An arginine with a phenylalanine a helical turn away marks this site on a TIGR02301 family protein, a largely helical surface where charged and hydrophobic side chains lie close together.

The target sequence is: MLALAALLLALQADPPPSTAPDAKAVFEERQEDLITLAGALGGLHRLNQLCPGYGRVSIFRDRMKEIIDGEKPPRDTREQMIANFNTGYRRMTRLHFTCSAQAEADFRSEALAAYSVSEKLSAPLLVR

The starting design, a 64-residue minibinder, is: MINLDKLSPEEIAIFISFLIFTGRLLPIKKEEFEVLKKIFKKHGKDTSKIERYEKLQEEEEKKQ

A model of the two together, with the target as the first chain:
Amino acid sequence: MLALAALLLALQADPPPSTAPDAKAVFEERQEDLITLAGALGGLHRLNQLCPGYGRVSIFRDRMKEIIDGEKPPRDTREQMIANFNTGYRRMTRLHFTCSAQAEADFRSEALAAYSVSEKLSAPLLVR
Amino acid sequence: MINLDKLSPEEIAIFISFLIFTGRLLPIKKEEFEVLKKIFKKHGKDTSKIERYEKLQEEEEKKQ
Repeated sequence: MLALAALLLALQADPPPSTAPDAKAVFEERQEDLITLAGALGGLHRLNQLCPGYGRVSIFRDRMKEIIDGEKPPRDTREQMIANFNTGYRRMTRLHFTCSAQAEADFRSEALAAYSVSEKLSAPLLVR
Repeated sequence: MINLDKLSPEEIAIFISFLIFTGRLLPIKKEEFEVLKKIFKKHGKDTSKIERYEKLQEEEEKKQ
């Protein structure tokens, strides 16, 4: 049982080779945070489209692309980011048909979620 | 803390990418540095880190 469980943990993902447990954990947490960020950006993209006067229509979609280009995540992470962006977009499409007070409240909530995870992603800068 | 309620969607997007790009030493668009300084000044935050990054990025571009 313990030997089988250890083998299953070693196969749970096929990530880049790990040189140390801390390094692998940091890397995988960063990938999850990028995927979370992408979901929030998808919601913001839809809400930005829905509410006139918020500015350029593609602001958050363009940022999503720029983040992928800069981070150069592994293919699996990039695909999950794209999928989660679309999930966040579709969720806001289902929840909101007009630019209501609730749509504006959800914009603030998604913006705060994006900010929170972005601060987490900027940790190397903050440590320095 | 930056108060997102006082920022436009474009300012929010620029600020979010700033957090990510500076952690990876990635280039920031020249016009966005002025937006970032405005955001920080509006919140009473010191802009010296932004100015230092802008200067370093400008120097790196001159080498190329």

All structures and binding outcomes here are computed from a model's assessment of the interface, and none is measured. Each round makes substitutions in the incumbent, the best design so far. Target residues are labelled as such, and all others belong to the binder.

Round 1 substitutes I to L at position 20, in the first helix, where isoleucine rests against target L37, I67, E71, S118 and L121. Would you expect this variant to be affinity-enhancing, affinity-reducing or neutral?

Prediction: Strongly affinity-reducing, so the incumbent stays. The variant cannot be placed reliably on the target. Leucine is similarly hydrophobic but branches differently, which suggests that shape matters here.

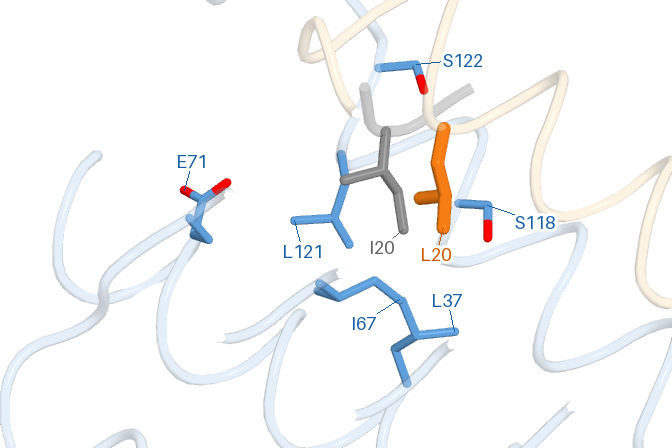
I to L at position 20 is shown near target L37, I67 and L121, with the old side chain gray, the new one orange and target residues blue. Dashes in these pictures mark polar contacts in a single prediction; a bond that most other predictions lack is treated as absent in the text.

Round 2 combines F to Y at position 15, F to Y at position 21 and R to S at position 24, all in the first helix. F15 touches target Y115, F21 touches target E66 and I67, and R24 forms a salt bridge with target E71. How does this alter the way the binder recognises the target?

Prediction: Recognition worsens, and nothing is kept. Y15 still meets target Y115, Y21 and S24 hydrogen-bond to target E66 and E71 respectively, and I16 gains target A114. These plausible contacts do not explain the decline.

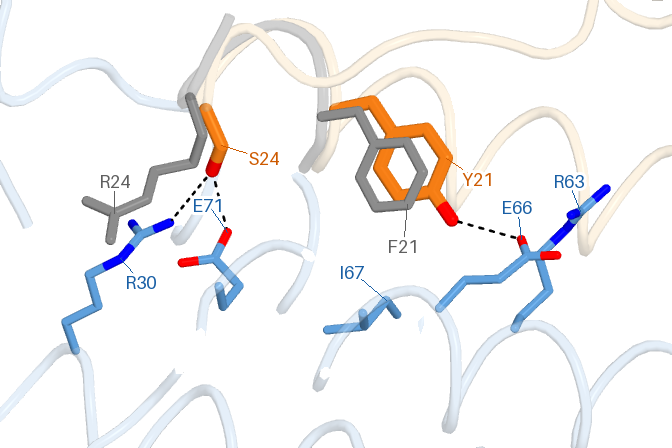
R to S at position 24 and F to Y at position 21 appear with target R30, E66 and E71.

Round 3 makes S to R at position 17, L to I at position 26 and K to G at position 29. S17 hydrogen-bonds to target R63, while loop residues L26 and K29 meet target G70 and E66 respectively. Is this tolerated without loss of predicted affinity?

Prediction: No, affinity falls and the incumbent stands. The binding geometry is uncertain. Repulsion between R17 and target R63 is one possible cause.

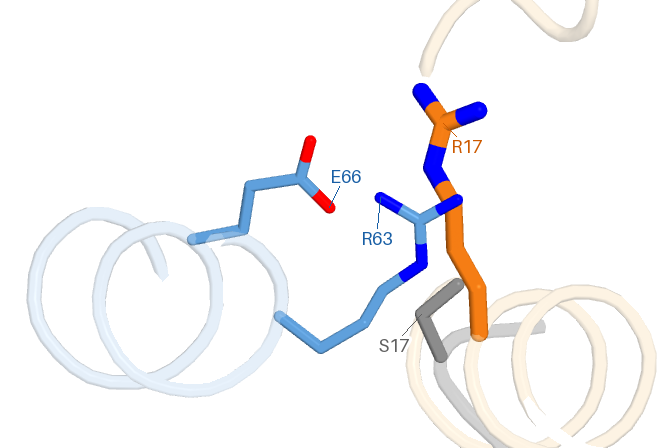
S to R at position 17 appears with target R63 and E66.

Round 4 brings L to W at position 4, D to R at position 5 and A to Y at position 13. In the opening loop, L4 lies against target A111, L112 and Y115, and D5 pairs with target R108. Helical A13 touches target F60 and R63. Should modelled affinity rise, fall or hold?

Prediction: It falls sharply, and the variant is dropped. No dependable complex emerges. Crowding by the larger rings or repulsion from target R108 could be responsible.

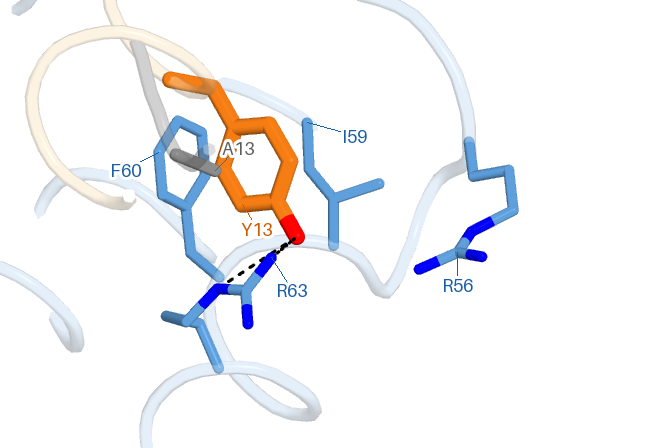
A to Y at position 13 appears with target I59, F60 and R63.

Round 5 tries F to L at position 15, I to Q at position 16 and F to R at position 21. The phenylalanines touch target Y115, E66 and I67, while I16 grazes target L37, A114 and S118. How does recognition change?

Prediction: It worsens greatly, leaving the incumbent in place. The model finds no convincing fit, perhaps because the helix gives up so much hydrophobic surface.

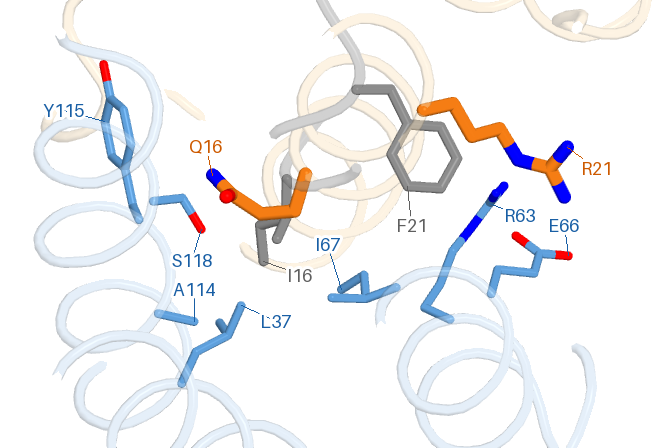
I to Q at position 16 and F to R at position 21 are overlaid on the earlier design's pose, near target L37, E66 and A114.

Round 6 pairs R to Y at position 24 with E to D at position 32. R24 forms a salt bridge with target E71, as E32, in the second helix, does with target R63. Is predicted affinity preserved?

Prediction: No, it declines, and neither substitution is kept. The variant's placement is doubtful. Losing one charge or shortening the reach of the other might contribute.

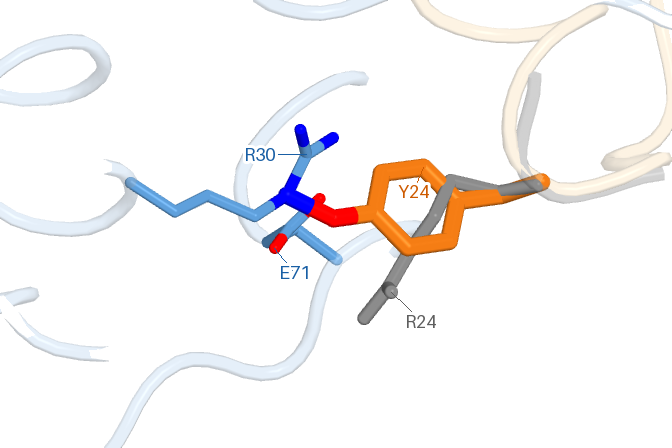
R to Y at position 24 appears with target R30 and E71.

Round 7 makes S to T at position 8, I to V at position 12 and L to P at position 19. Loop residue S8 has no consistent partner, I12 touches target F107 and A111, and L19 touches target Y115 and S118. Would you expect enhanced, reduced or unchanged affinity?

Prediction: Enhanced, and this variant becomes the incumbent. T8 reaches target Y54, V12 meets target F60 and F107, and P19 adds target E119 to the earlier partners. I16 settles against target F60, A111 and A114, although some contacts disappear, including the salt bridge from K29 to target E66. Smaller side chains may let the helix sit closer, but no single substitution can take the credit.

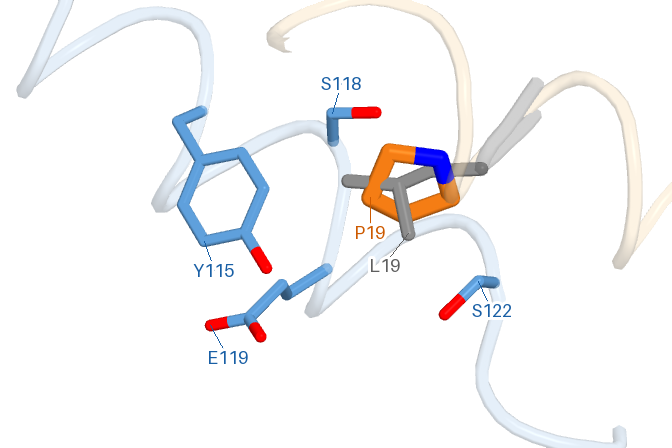
L to P at position 19 appears with target Y115, S118 and E119.

Round 8 tries S to W at position 17 and L to N at position 26. S17 now only brushes target R63 and S118, and L26 rests on target G70. What happens to recognition?

Prediction: It worsens greatly, so the incumbent holds. W17 spreads across target R63, E66 and I67, and N26 hydrogen-bonds to the backbone of target E66. However, E10 loses its salt bridge to target R56, and I20 its backbone hydrogen bond to target S118. The bulky ring may shift the helix.

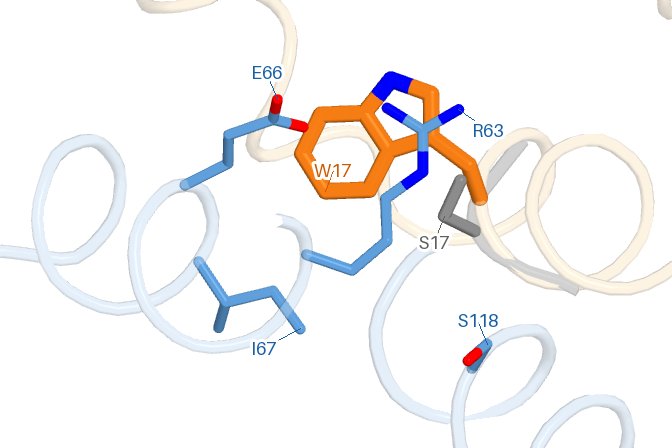
S to W at position 17 appears with target R63, E66 and I67.

Round 9 makes F to Y at position 21 alone. In the incumbent, this phenylalanine leans on target E66. Is the substitution tolerated without loss of predicted affinity?

Prediction: Yes, and affinity even improves, so Y21 joins the incumbent. It hydrogen-bonds to target E66 and lies against target I67. Tyrosine probably suits this boundary by offering a hydroxyl to the carboxylate and a ring to its hydrophobic neighbour.

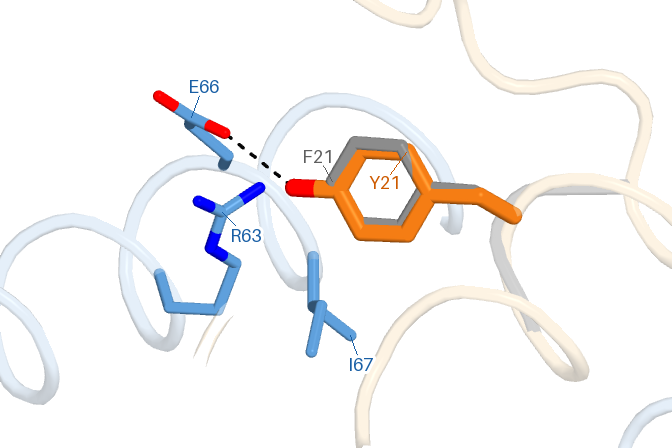
F to Y at position 21 appears with target R63, E66 and I67.

Round 10 combines F to V at position 15, Y to V at position 21 and E to Q at position 32. F15 touches target Y115, Y21 engages target E66 and I67, and E32 pairs with target R63. Is the expected effect affinity-enhancing, affinity-reducing or neutral?

Prediction: Strongly affinity-reducing, and all three are discarded. No trustworthy arrangement is found. Losing aromatic surface, a hydroxyl and a charge together plausibly costs too much.

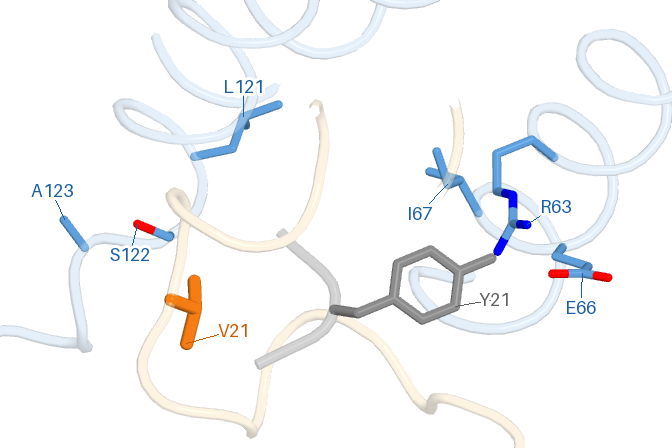
Y to V at position 21 is overlaid on the earlier design's pose, near target R63, E66 and I67.

Round 11 makes V to S at position 12 and I to R at position 20. V12 sits against target F60 and F107, and I20 against target I67, S118 and L121. How does recognition respond?

Prediction: It becomes far worse, and the incumbent remains. The new contacts are uncertain, but polar or charged side chains probably suit these largely hydrophobic patches poorly.

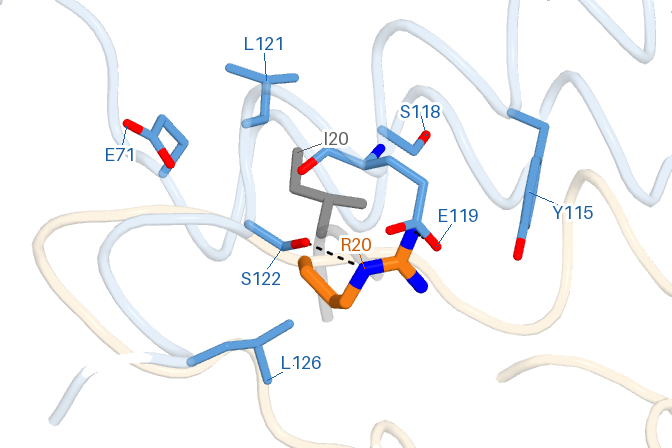
I to R at position 20 appears with target E71, S118 and L121.

Round 12 tries I to N at position 14 and R to Q at position 24. I14 skims target R63, while R24 pairs with target E71 near the positive target R30. Does modelled affinity survive?

Prediction: No, much is lost, and the pair is dropped. The binder has no reliable placement. Asparagine may destabilise the helix, or glutamine may replace the salt bridge poorly.

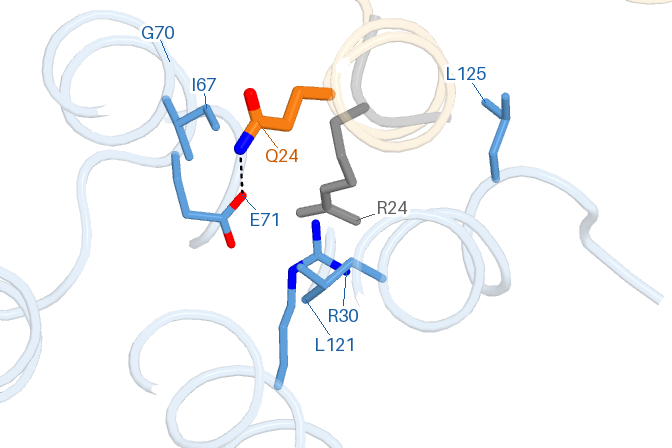
R to Q at position 24 appears with target R30, G70 and E71.

Round 13 brings E to A at position 10 and V to M at position 12. E10 pairs with target R56 and touches target I59, while V12 meets target F60 and F107. Would you expect affinity to be enhanced, reduced or unaffected?

Prediction: Greatly reduced, so the incumbent stays. M12 adds target A111, but A10 only grazes target I59, and I20 and Y21 lose some packing. The missing salt bridge or a methionine that wedges the helix outward could explain this.

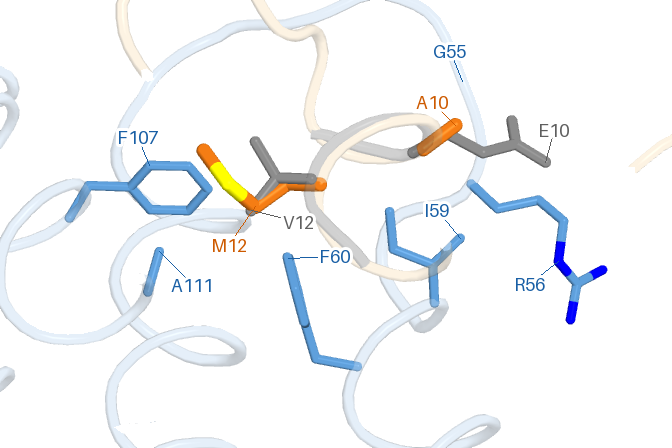
V to M at position 12 and E to A at position 10 appear with target R56, F60 and F107.

Round 14 makes R to L at position 24 and E to I at position 32, whose present residues pair with target E71 and R63 respectively. How is recognition altered?

Prediction: It worsens sharply, and neither is retained. L24 rests on target G70 and E71, while I32 finds no lasting partner. The new packing apparently cannot replace the polar interactions.

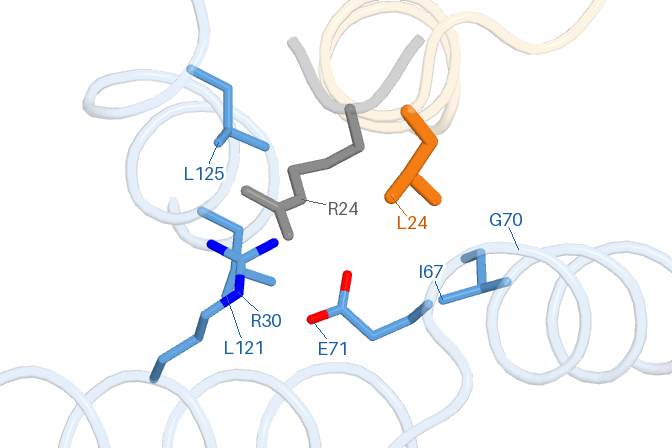
R to L at position 24 appears with target R30, G70 and E71.

Round 15 tries F to I at position 15 and Y to R at position 21. F15 contacts target Y115, and Y21 contacts target E66 and I67. Is this tolerated without loss of predicted affinity?

Prediction: No, the loss is large, and the incumbent stands. I15 scarcely reaches target Y115. R21 forms a salt bridge with target E66 but approaches target R63, so repulsion and poorer packing may outweigh that gain.

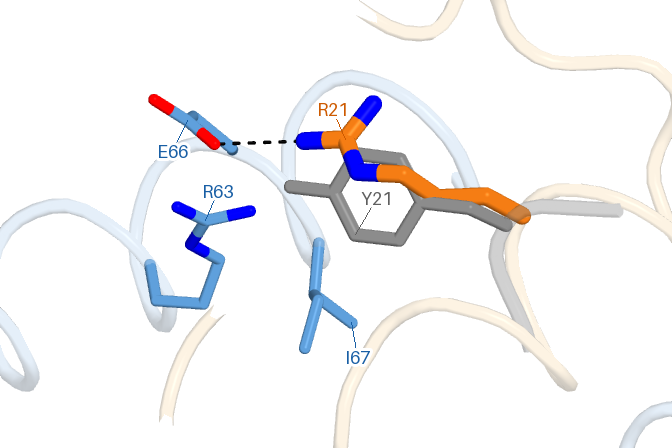
Y to R at position 21 appears with target R63, E66 and I67.

Round 16 makes only E to D at position 32, where glutamate pairs with target R63. Should computed affinity rise, fall or hold?

Prediction: It falls, so E32 stays. D32 keeps the salt bridge, but I20 loses packing against target S118, and Y21 against target I67. The shorter side chain may tug the binder out of position.

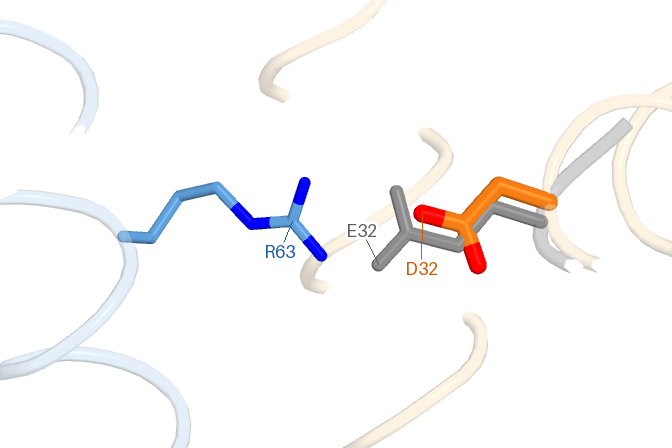
E to D at position 32 appears with target R63.

Round 17 pairs S to T at position 17 with R to S at position 24. S17 lightly touches target R63 and S118, and R24 pairs with target E71 close to target R30. How does this alter recognition?

Prediction: Recognition improves, and both enter the incumbent. T17 nestles against target R63 and hydrogen-bonds to it, S24 hydrogen-bonds to target R30 and E71, and I20 regains target L37. Snugger packing and relief of charge repulsion may both help. Y21 and S24 also appear in round 2, which casts suspicion on Y15 there, although the surrounding sequence differs.

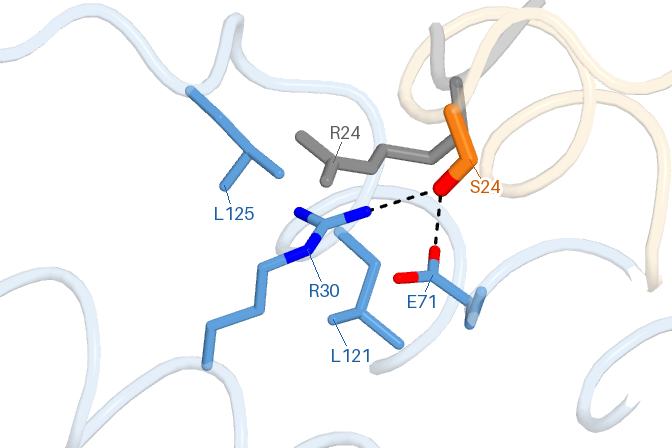
R to S at position 24 appears with target R30 and E71.

This incumbent is the best design overall and is predicted to bind far better than the start. It carries T8, V12, T17, P19, Y21 and S24, and its interface is modelled with confidence.

Its sequence is: MINLDKLTPEEVAIFITFPIYTGSLLPIKKEEFEVLKKIFKKHGKDTSKIERYEKLQEEEEKKQ

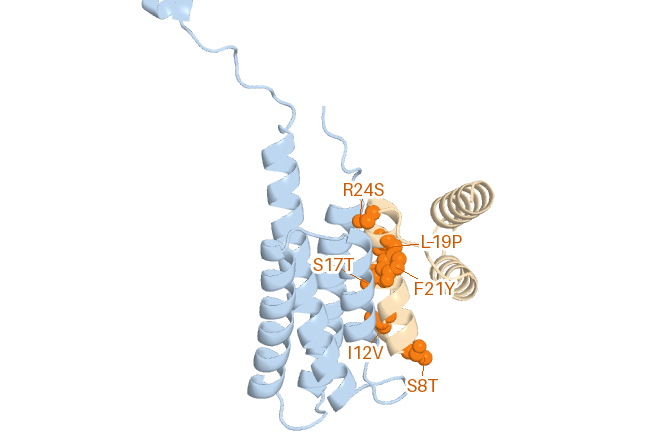
The final complex shows the target in pale blue and the binder in pale orange, with side chains that differ from the start as orange spheres.

The predictions favor a binder helix with a closely fitted hydrophobic face: compact V12 and A13 at target F60, F15 and P19 at target Y115, I16 between those patches, and I20 among target L37, I67 and L121. Around that face they favor polar partners: D5, E10 and E32 for target R108, R56 and R63 respectively, T17 for target R63, Y21 for target E66, and S24 for target R30 and E71.

The clearest preferences, each isolated by a single substitution, are isoleucine over leucine at position 20, tyrosine over phenylalanine at 21 and glutamate over aspartate at 32. More tentatively, the combined substitutions argue against bulk at positions 13 and 17, polar residues at 12, 16 and 20, arginine beside target R63, replacing F15, and removing the acids that face the target's arginines.